# Minibinder replacements against a dinitrogenase iron-molybdenum cofactor biosynthesis domain-containing protein

The target is a dinitrogenase iron-molybdenum cofactor biosynthesis domain-containing protein from Methanobacteriales.

Target sequence: MKICIPVTEERGMDSEVSEHFGKTPLFAFYDDEINELEIIKIGGRHSGGGLTPAEIAVNSDADILICANIGSKAINLLRTHGVDVLMGARGTVAETLNMLKRGELTGATNPCKGRH

Starting binder sequence: HEEEEEEEEAAFSEFANEQNLERMLANKARAYEELLKQGDIENAEKTLRKYMKYFRIFIRILRRRQ

In silico complex, binder last:
Amino acid sequence: MKICIPVTEERGMDSEVSEHFGKTPLFAFYDDEINELEIIKIGGRHSGGGLTPAEIAVNSDADILICANIGSKAINLLRTHGVDVLMGARGTVAETLNMLKRGELTGATNPCKGRH
Amino acid sequence: HEEEEEEEEAAFSEFANEQNLERMLANKARAYEELLKQGDIENAEKTLRKYMKYFRIFIRILRRRQ
Repeated sequence: MKICIPVTEERGMDSEVSEHFGKTPLFAFYDDEINELEIIKIGGRHSGGGLTPAEIAVNSDADILICANIGSKAINLLRTHGVDVLMGARGTVAETLNMLKRGELTGATNPCKGRH
Repeated sequence: HEEEEEEEEAAFSEFANEQNLERMLANKARAYEELLKQGDIENAEKTLRKYMKYFRIFIRILRRRQ
């Protein structure tokens, strides 16, 4: 299972969660099958630049995205590609993973919510 | 002796618990249908493959409760 967390620093498990997904400078990717954490930079000038954070997360093959706050456009793109989006994360990567284990995170809004 | 059994089970199901798997399976099924509607066959197939992986794990969890 591959878990994506937007972060503001490169401090491994002590990295702080970004407040806003769309403005995040970094992604932390945690692979729970091999217990490895990788942090990548978002943005910077590439010849292929222009990908949104949501598009980068989709291309990374993440199963779960855990964030503090995220916009509806990003939620819709991630959801369309089968990425499970959880909100309410705060603190560090380590604290966020503990919240996932304990079921303390909130699922993203479902566009079909409010029917029947 | 129990500690080793618990450690082995915990390592296998640490984030792949029943509640997380049920939510993920529902989301991947919805995504598969949407990707097919968009004509994105390659991503639809990838999504189905991941669905089947986690579905097998989910069924094993349910059978252990029998």

All structures and binding effects described here are computed, not measured.

## Candidate 1: F12->Y/M24->I/N27->T

With F12->Y/M24->I/N27->T, the modelled interaction gets stronger than in the starting design. On binder helix 2, I24 keeps methionine's contact with target M1 and also reaches target I64, while T27 trades a hydrogen bond to target D84 for packing against target G82. Binder A31 and K50 gain packing on target T80 and D61, respectively, and binder R30 is no longer near the like-charged target R79.

Position 12, in helix 1, makes no lasting contact, so a closer fit of the two branched side chains is the likelier cause, although neither is tested alone. This candidate becomes the running best.

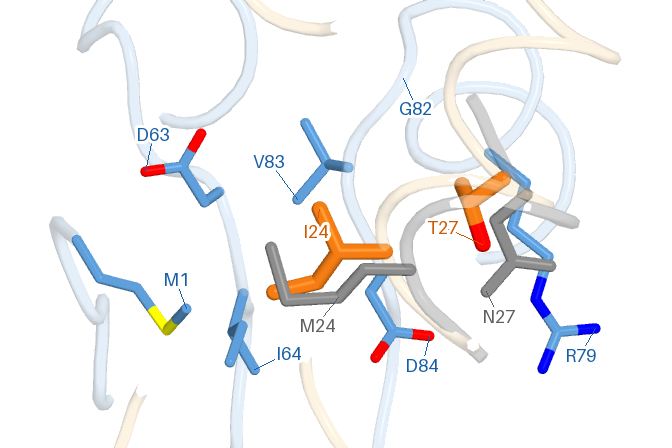
M24->I and N27->T beside target M1, I64, G82 and D84, with old side chains gray, new ones orange and target residues blue. Here and below, any dashes link polar atoms that lie close in one sampled model; the text follows the consensus of the predictions, so the two can differ.

## Candidate 2: Y12->N/T27->K/Y54->R

Y12->N/T27->K/Y54->R is expected to reduce affinity greatly and is discarded. Binder K27 lies against target D84 instead of G82. On helix 3, R54 replaces tyrosine's hydrogen bond to target D63 with a salt bridge, while binder K50 loses its own bridge to that aspartate and its hydrogen bond to the target D61 backbone. Binder A31 leaves target T80, and N12 stays off the interface. Arginine may compete with the neighboring lysine, but its effect cannot be separated from the loss of threonine.

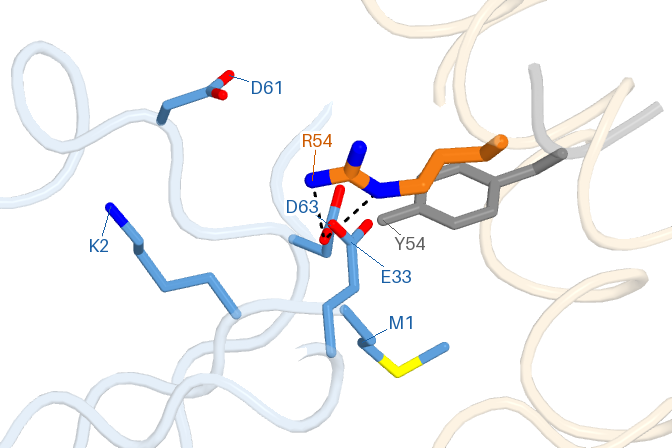
Y54->R beside target M1, D61 and D63.

## Candidate 3: E7->A/A11->K/S13->K

E7->A/A11->K/S13->K leaves predicted affinity about the same and is not retained. Binder positions 7 and 11, in helix 1, have no stable target partner before or after, and loop position 13 gives up only a marginal contact with target D32.

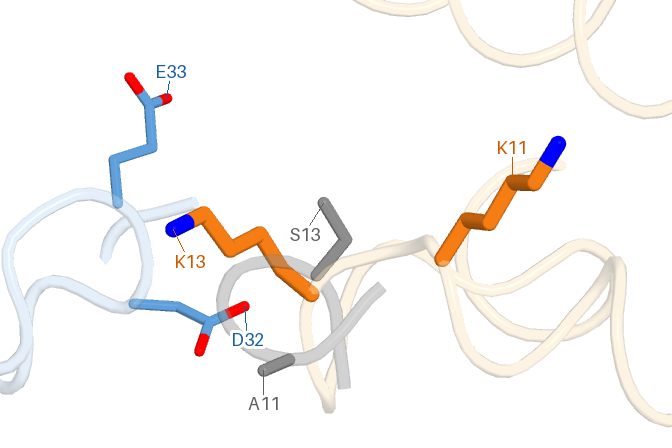
S13->K and A11->K beside target D32 and E33.

## Candidate 4: Y12->D/Q38->D/K46->Y

The modelled interaction holds steady with Y12->D/Q38->D/K46->Y, so the running best stands. On helix 3, Y46 hydrogen-bonds to target D61, which lysine only grazes, but binder K50 stops packing against that residue. These changes may offset each other. Neither new aspartate engages the target.

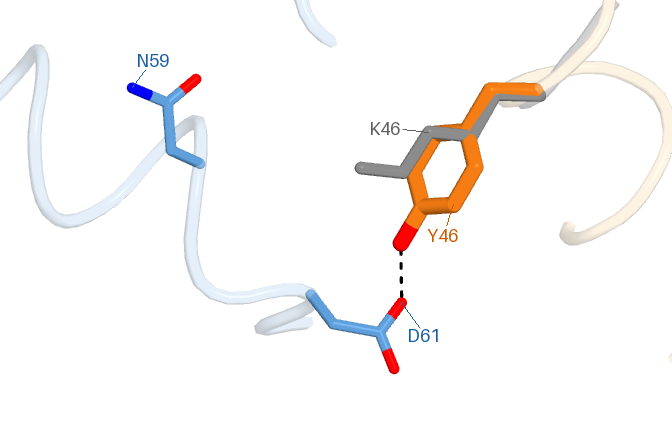
K46->Y beside target N59 and D61.

## Candidate 5: Y12->F/K46->R/Y54->F

Y12->F/K46->R/Y54->F is expected neither to help nor to hurt, and is set aside. Binder F54 loses the hydrogen bond to target D63 but rests against target M1 and D63, suggesting that the hydroxyl is dispensable when the ring remains. Binder R46, like lysine, only brushes target D61, and F12 has no steady partner.

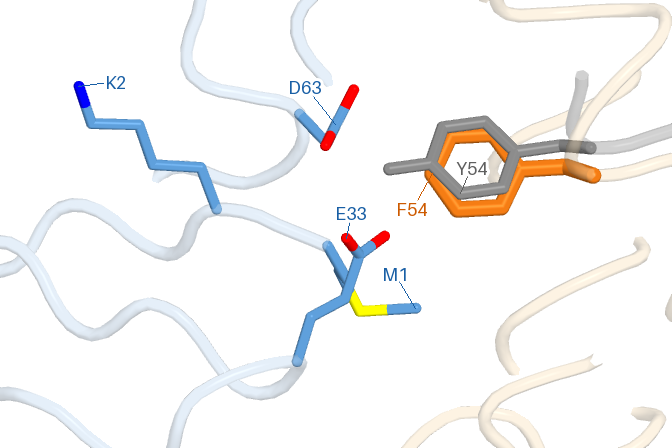
Y54->F beside target M1 and D63.

## Candidate 6: S13->T/T27->S/K28->R

The S13->T/T27->S/K28->R variant is expected to be a weaker binder and is dropped. Binder T13 gains a hydrogen bond to target D32. On helix 2, R28 keeps lysine's links to target D63 and G82 and adds a hydrogen bond to the target H81 backbone. However, binder S27 contacts target D84 instead of G82, and binder R30 again approaches target R79. Charge repulsion, the missing threonine methyl or arginine's bulk may outweigh the added bonds.

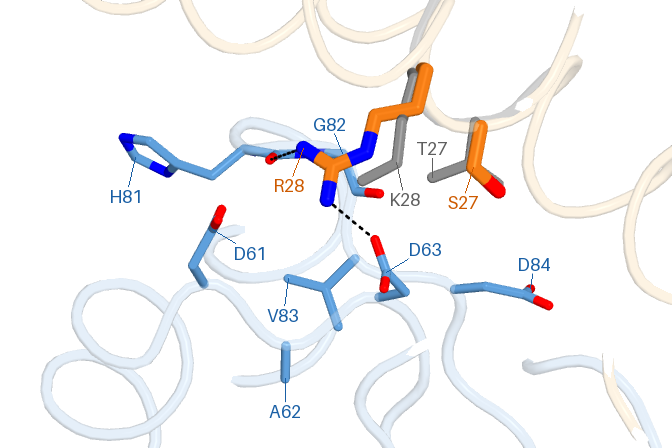
K28->R and T27->S beside target D63, H81, G82 and D84.

## Candidate 7: T27->N/K28->R/R65->K

Under T27->N/K28->R/R65->K, the modelled interaction gets weaker, and the running best is kept. Binder N27 recovers its hydrogen bond to target D84 at the expense of packing on target G82, and binder A31 loses target T80. Binder R28 adds hydrogen bonds to the backbone of target A62 and H81, while position 65 remains uninvolved. Like candidate 6, this one both removes T27 and introduces R28, so either could be responsible.

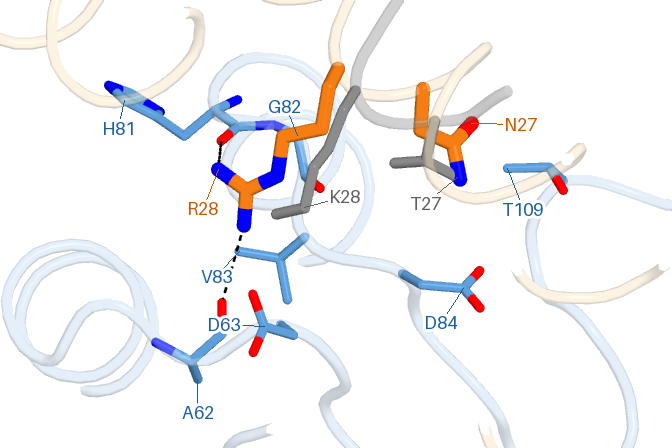
K28->R and T27->N beside target A62, D63, H81, G82 and D84.

## Candidate 8: Y12->F/E14->K/Q19->R

Predicted affinity is essentially unchanged by Y12->F/E14->K/Q19->R, which is not adopted. Reversing the charge at loop position 14 removes a salt bridge to target K101, but the backbones of binder K14 and F15 now hydrogen-bond to target D32, possibly compensating. Binder positions 12 and 19 make marginal contacts at most.

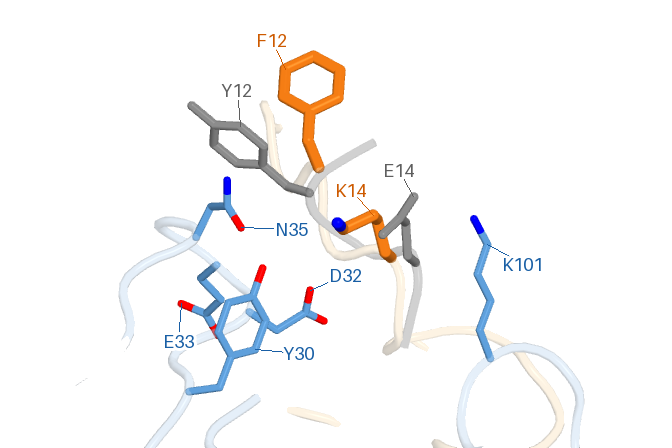
E14->K and Y12->F beside target D32 and K101.

## Candidate 9: H1->S/E2->Q/N17->T

H1->S/E2->Q/N17->T is expected to enhance affinity and gives the new running best. Neither the two N-terminal positions nor loop position 17 contacts the target steadily, before or after. Binder T27 gains packing against target D84, but the contacts do not clearly explain the improvement.

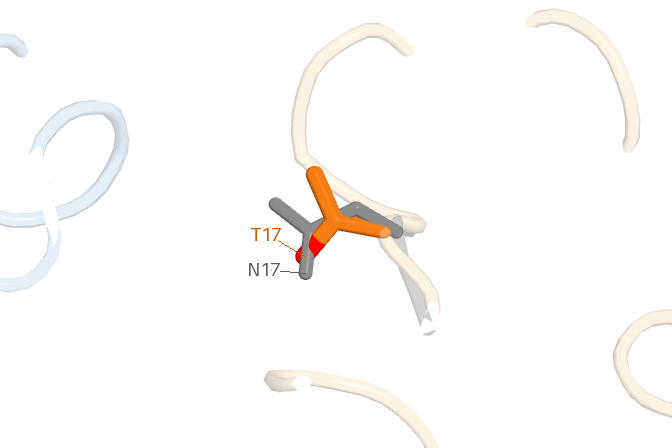
N17->T, with no target residue near enough to draw.

## Candidate 10: E14->K/F15->K/K28->V

E14->K/F15->K/K28->V is expected to hurt severely and is rejected. The variant cannot be placed reliably on the target, so its contacts are unknown. In the running best, loop residue F15 nestles among target I3, Y30, D32, L97, L100 and K101, and binder K28 pairs with target D63. Lysine probably suits that largely hydrophobic patch poorly, and valine cannot form a salt bridge. E14->K, tolerated in candidate 8, is a less likely cause.

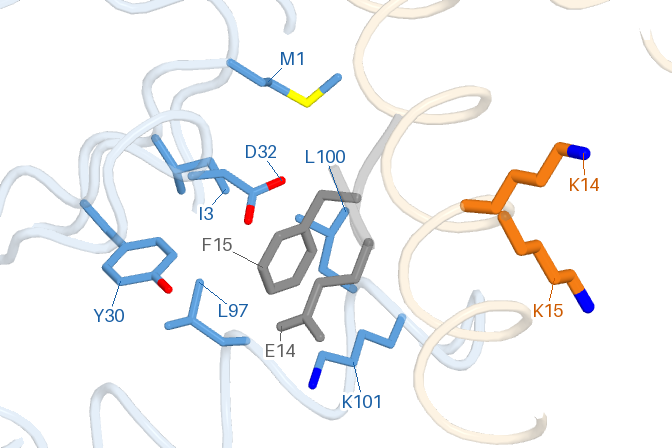
F15->K and E14->K laid onto the earlier design's pose, beside target I3, Y30, L97, L100 and K101.

## Candidate 11: E7->A/A11->K/I61->L

E7->A/A11->K/I61->L makes no appreciable difference to the modelled interaction and is not carried forward. These positions in helices 1 and 3 stay outside the interface. Binder Y54 picks up contact with target M1 without evident benefit.

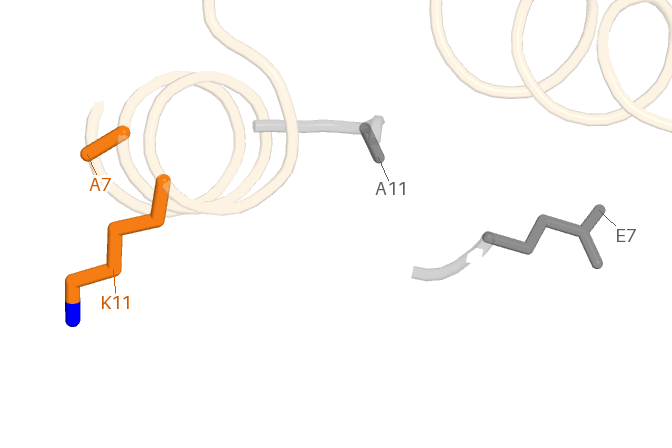
A11->K and E7->A, with the old binder laid onto the new pose and no target residue near enough to draw.

## Candidate 12: S13->K/E14->D/T47->V

The S13->K/E14->D/T47->V variant is expected to bind about as well as the running best, which stays. The shorter binder D14 still pairs with target K101, and V47 on helix 3 only skims target H81. Binder position 13 loses its hydrogen bond to target D32, and binder K46 its salt bridge to target D61, suggesting that neither link is essential.

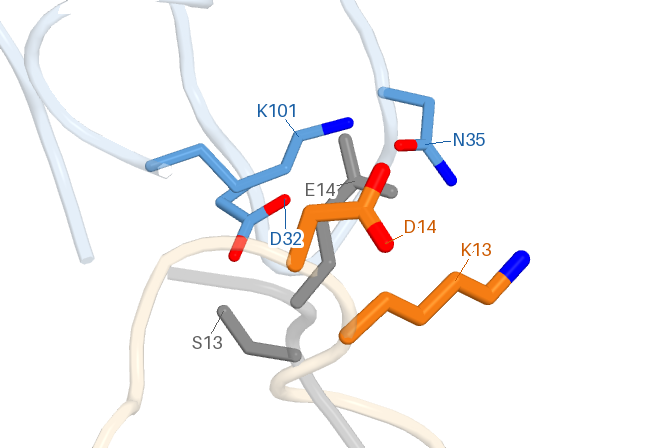
E14->D and S13->K beside target D32, N35 and K101.

## Candidate 13: A16->Y/I24->N/T47->S

A16->Y/I24->N/T47->S is expected to reduce affinity and is not kept. In the binder loop, Y16 gains hydrogen bonds to target E33 and the target M1 backbone, while binder S47 merely grazes target G82. Binder N24 retains target M1 but loses target I64. Putting a polar amide at this hydrophobic contact plausibly causes the decline, consistent with candidate 1, although the replacement is not isolated.

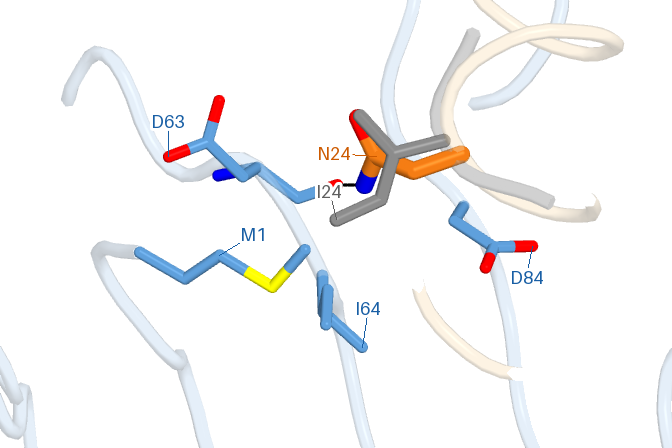
I24->N beside target M1 and I64.

## Candidate 14: A10->L/F15->D/N20->D

With A10->L/F15->D/N20->D, the modelled interaction gets much weaker, and the candidate is discarded. No dependable binding arrangement emerges. In the running best, binder A10 has no steady contact and N20 only brushes target L100, so suspicion falls on F15->D. As in candidate 10, a charge replaces the ring that fills the hydrophobic patch.

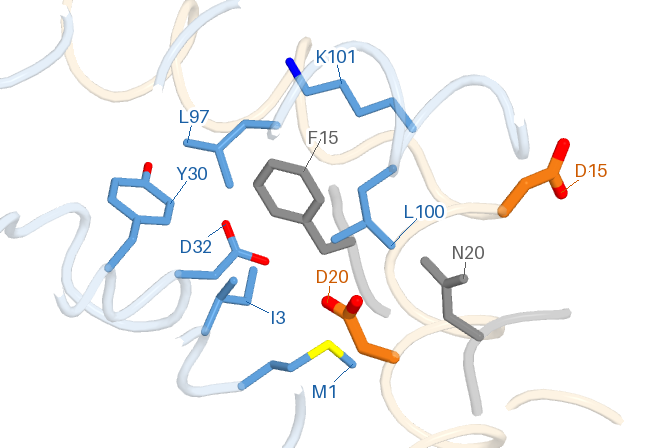
F15->D and N20->D laid onto the earlier design's pose, beside target I3, Y30, L97 and L100.

## Candidate 15: E6->R/A31->V/N43->M

E6->R/A31->V/N43->M is expected to hurt, leaving the running best in place. On helix 2, V31 adds target G82 to alanine's contacts with target T80 and H81. Meanwhile, binder T27 loses packing on target V83 and D84, and binder K28 on target G82. Since binder positions 6 and 43 have no steady contacts, the larger valine may be wedging its neighbors away.

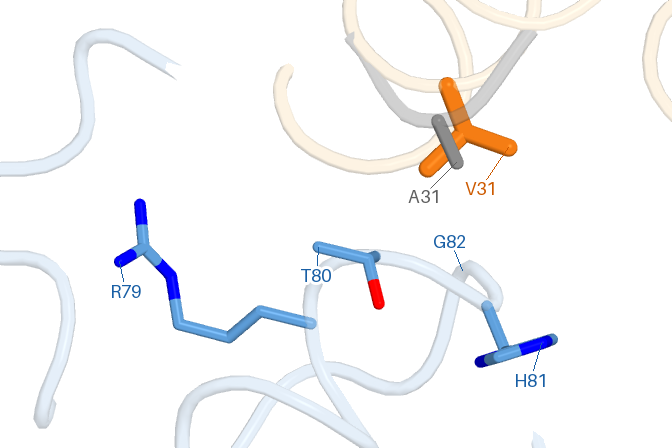
A31->V beside target T80, H81 and G82.

## Candidate 16: A31->H/K46->H/K50->W

The A31->H/K46->H/K50->W variant is expected to be a far weaker binder and is not adopted. Binder H31 hydrogen-bonds to the target T80 backbone but, like valine, reaches target G82 while binder K28 loses its packing there. On helix 3, H46 and W50 forfeit salt bridges to target D61 and D63, respectively, although tryptophan lies against both and hydrogen-bonds to the latter. Crowding and lost charge pairing may both contribute.

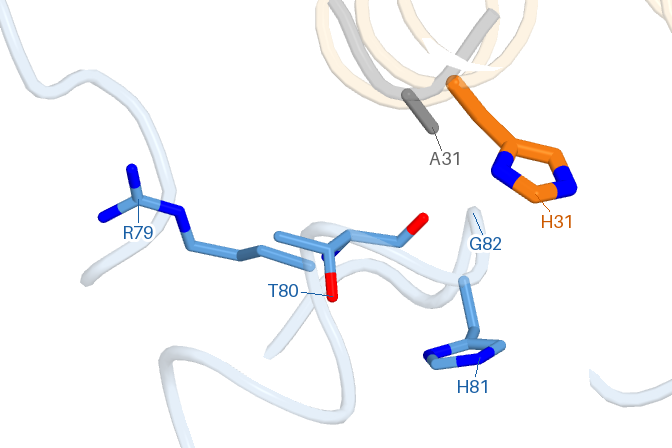
A31->H beside target T80, H81 and G82.

## The final design and the target's preferences

Candidate 9 is the overall best. It carries H1->S/E2->Q/F12->Y/N17->T/M24->I/N27->T, has a confidently predicted interface, and is expected to be a much stronger binder than the starting design.

Final binder sequence: SQEEEEEEEAAYSEFATEQNLERILATKARAYEELLKQGDIENAEKTLRKYMKYFRIFIRILRRRQ

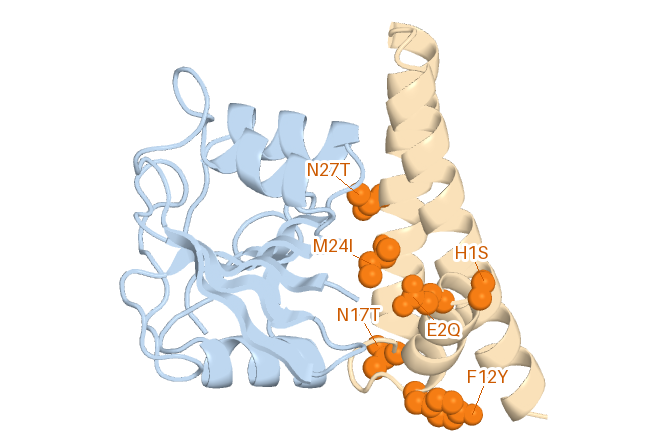
The final complex, with the target pale blue, the binder pale orange and side chains that differ from the start as orange spheres.

Because replacements come in groups, preferences at single positions remain inferences. The predictions favor phenylalanine at binder position 15 against target I3, Y30, L97 and L100. Along helix 2, they favor hydrophobic I24 against target M1 and I64, compact T27 against target G82 to D84, and small A31 against target T80 and H81.

The favored design also meets the target's acidic residues with positive charges: binder K28 and K50 pair with target D63, while binder R23 and K53, never varied, pair with target D84 and E33. Either tyrosine or phenylalanine serves at binder position 54. The predictions argue against a charge at binder position 15, a polar residue at 24, bulk at 31, and trading established packing for extra hydrogen bonds.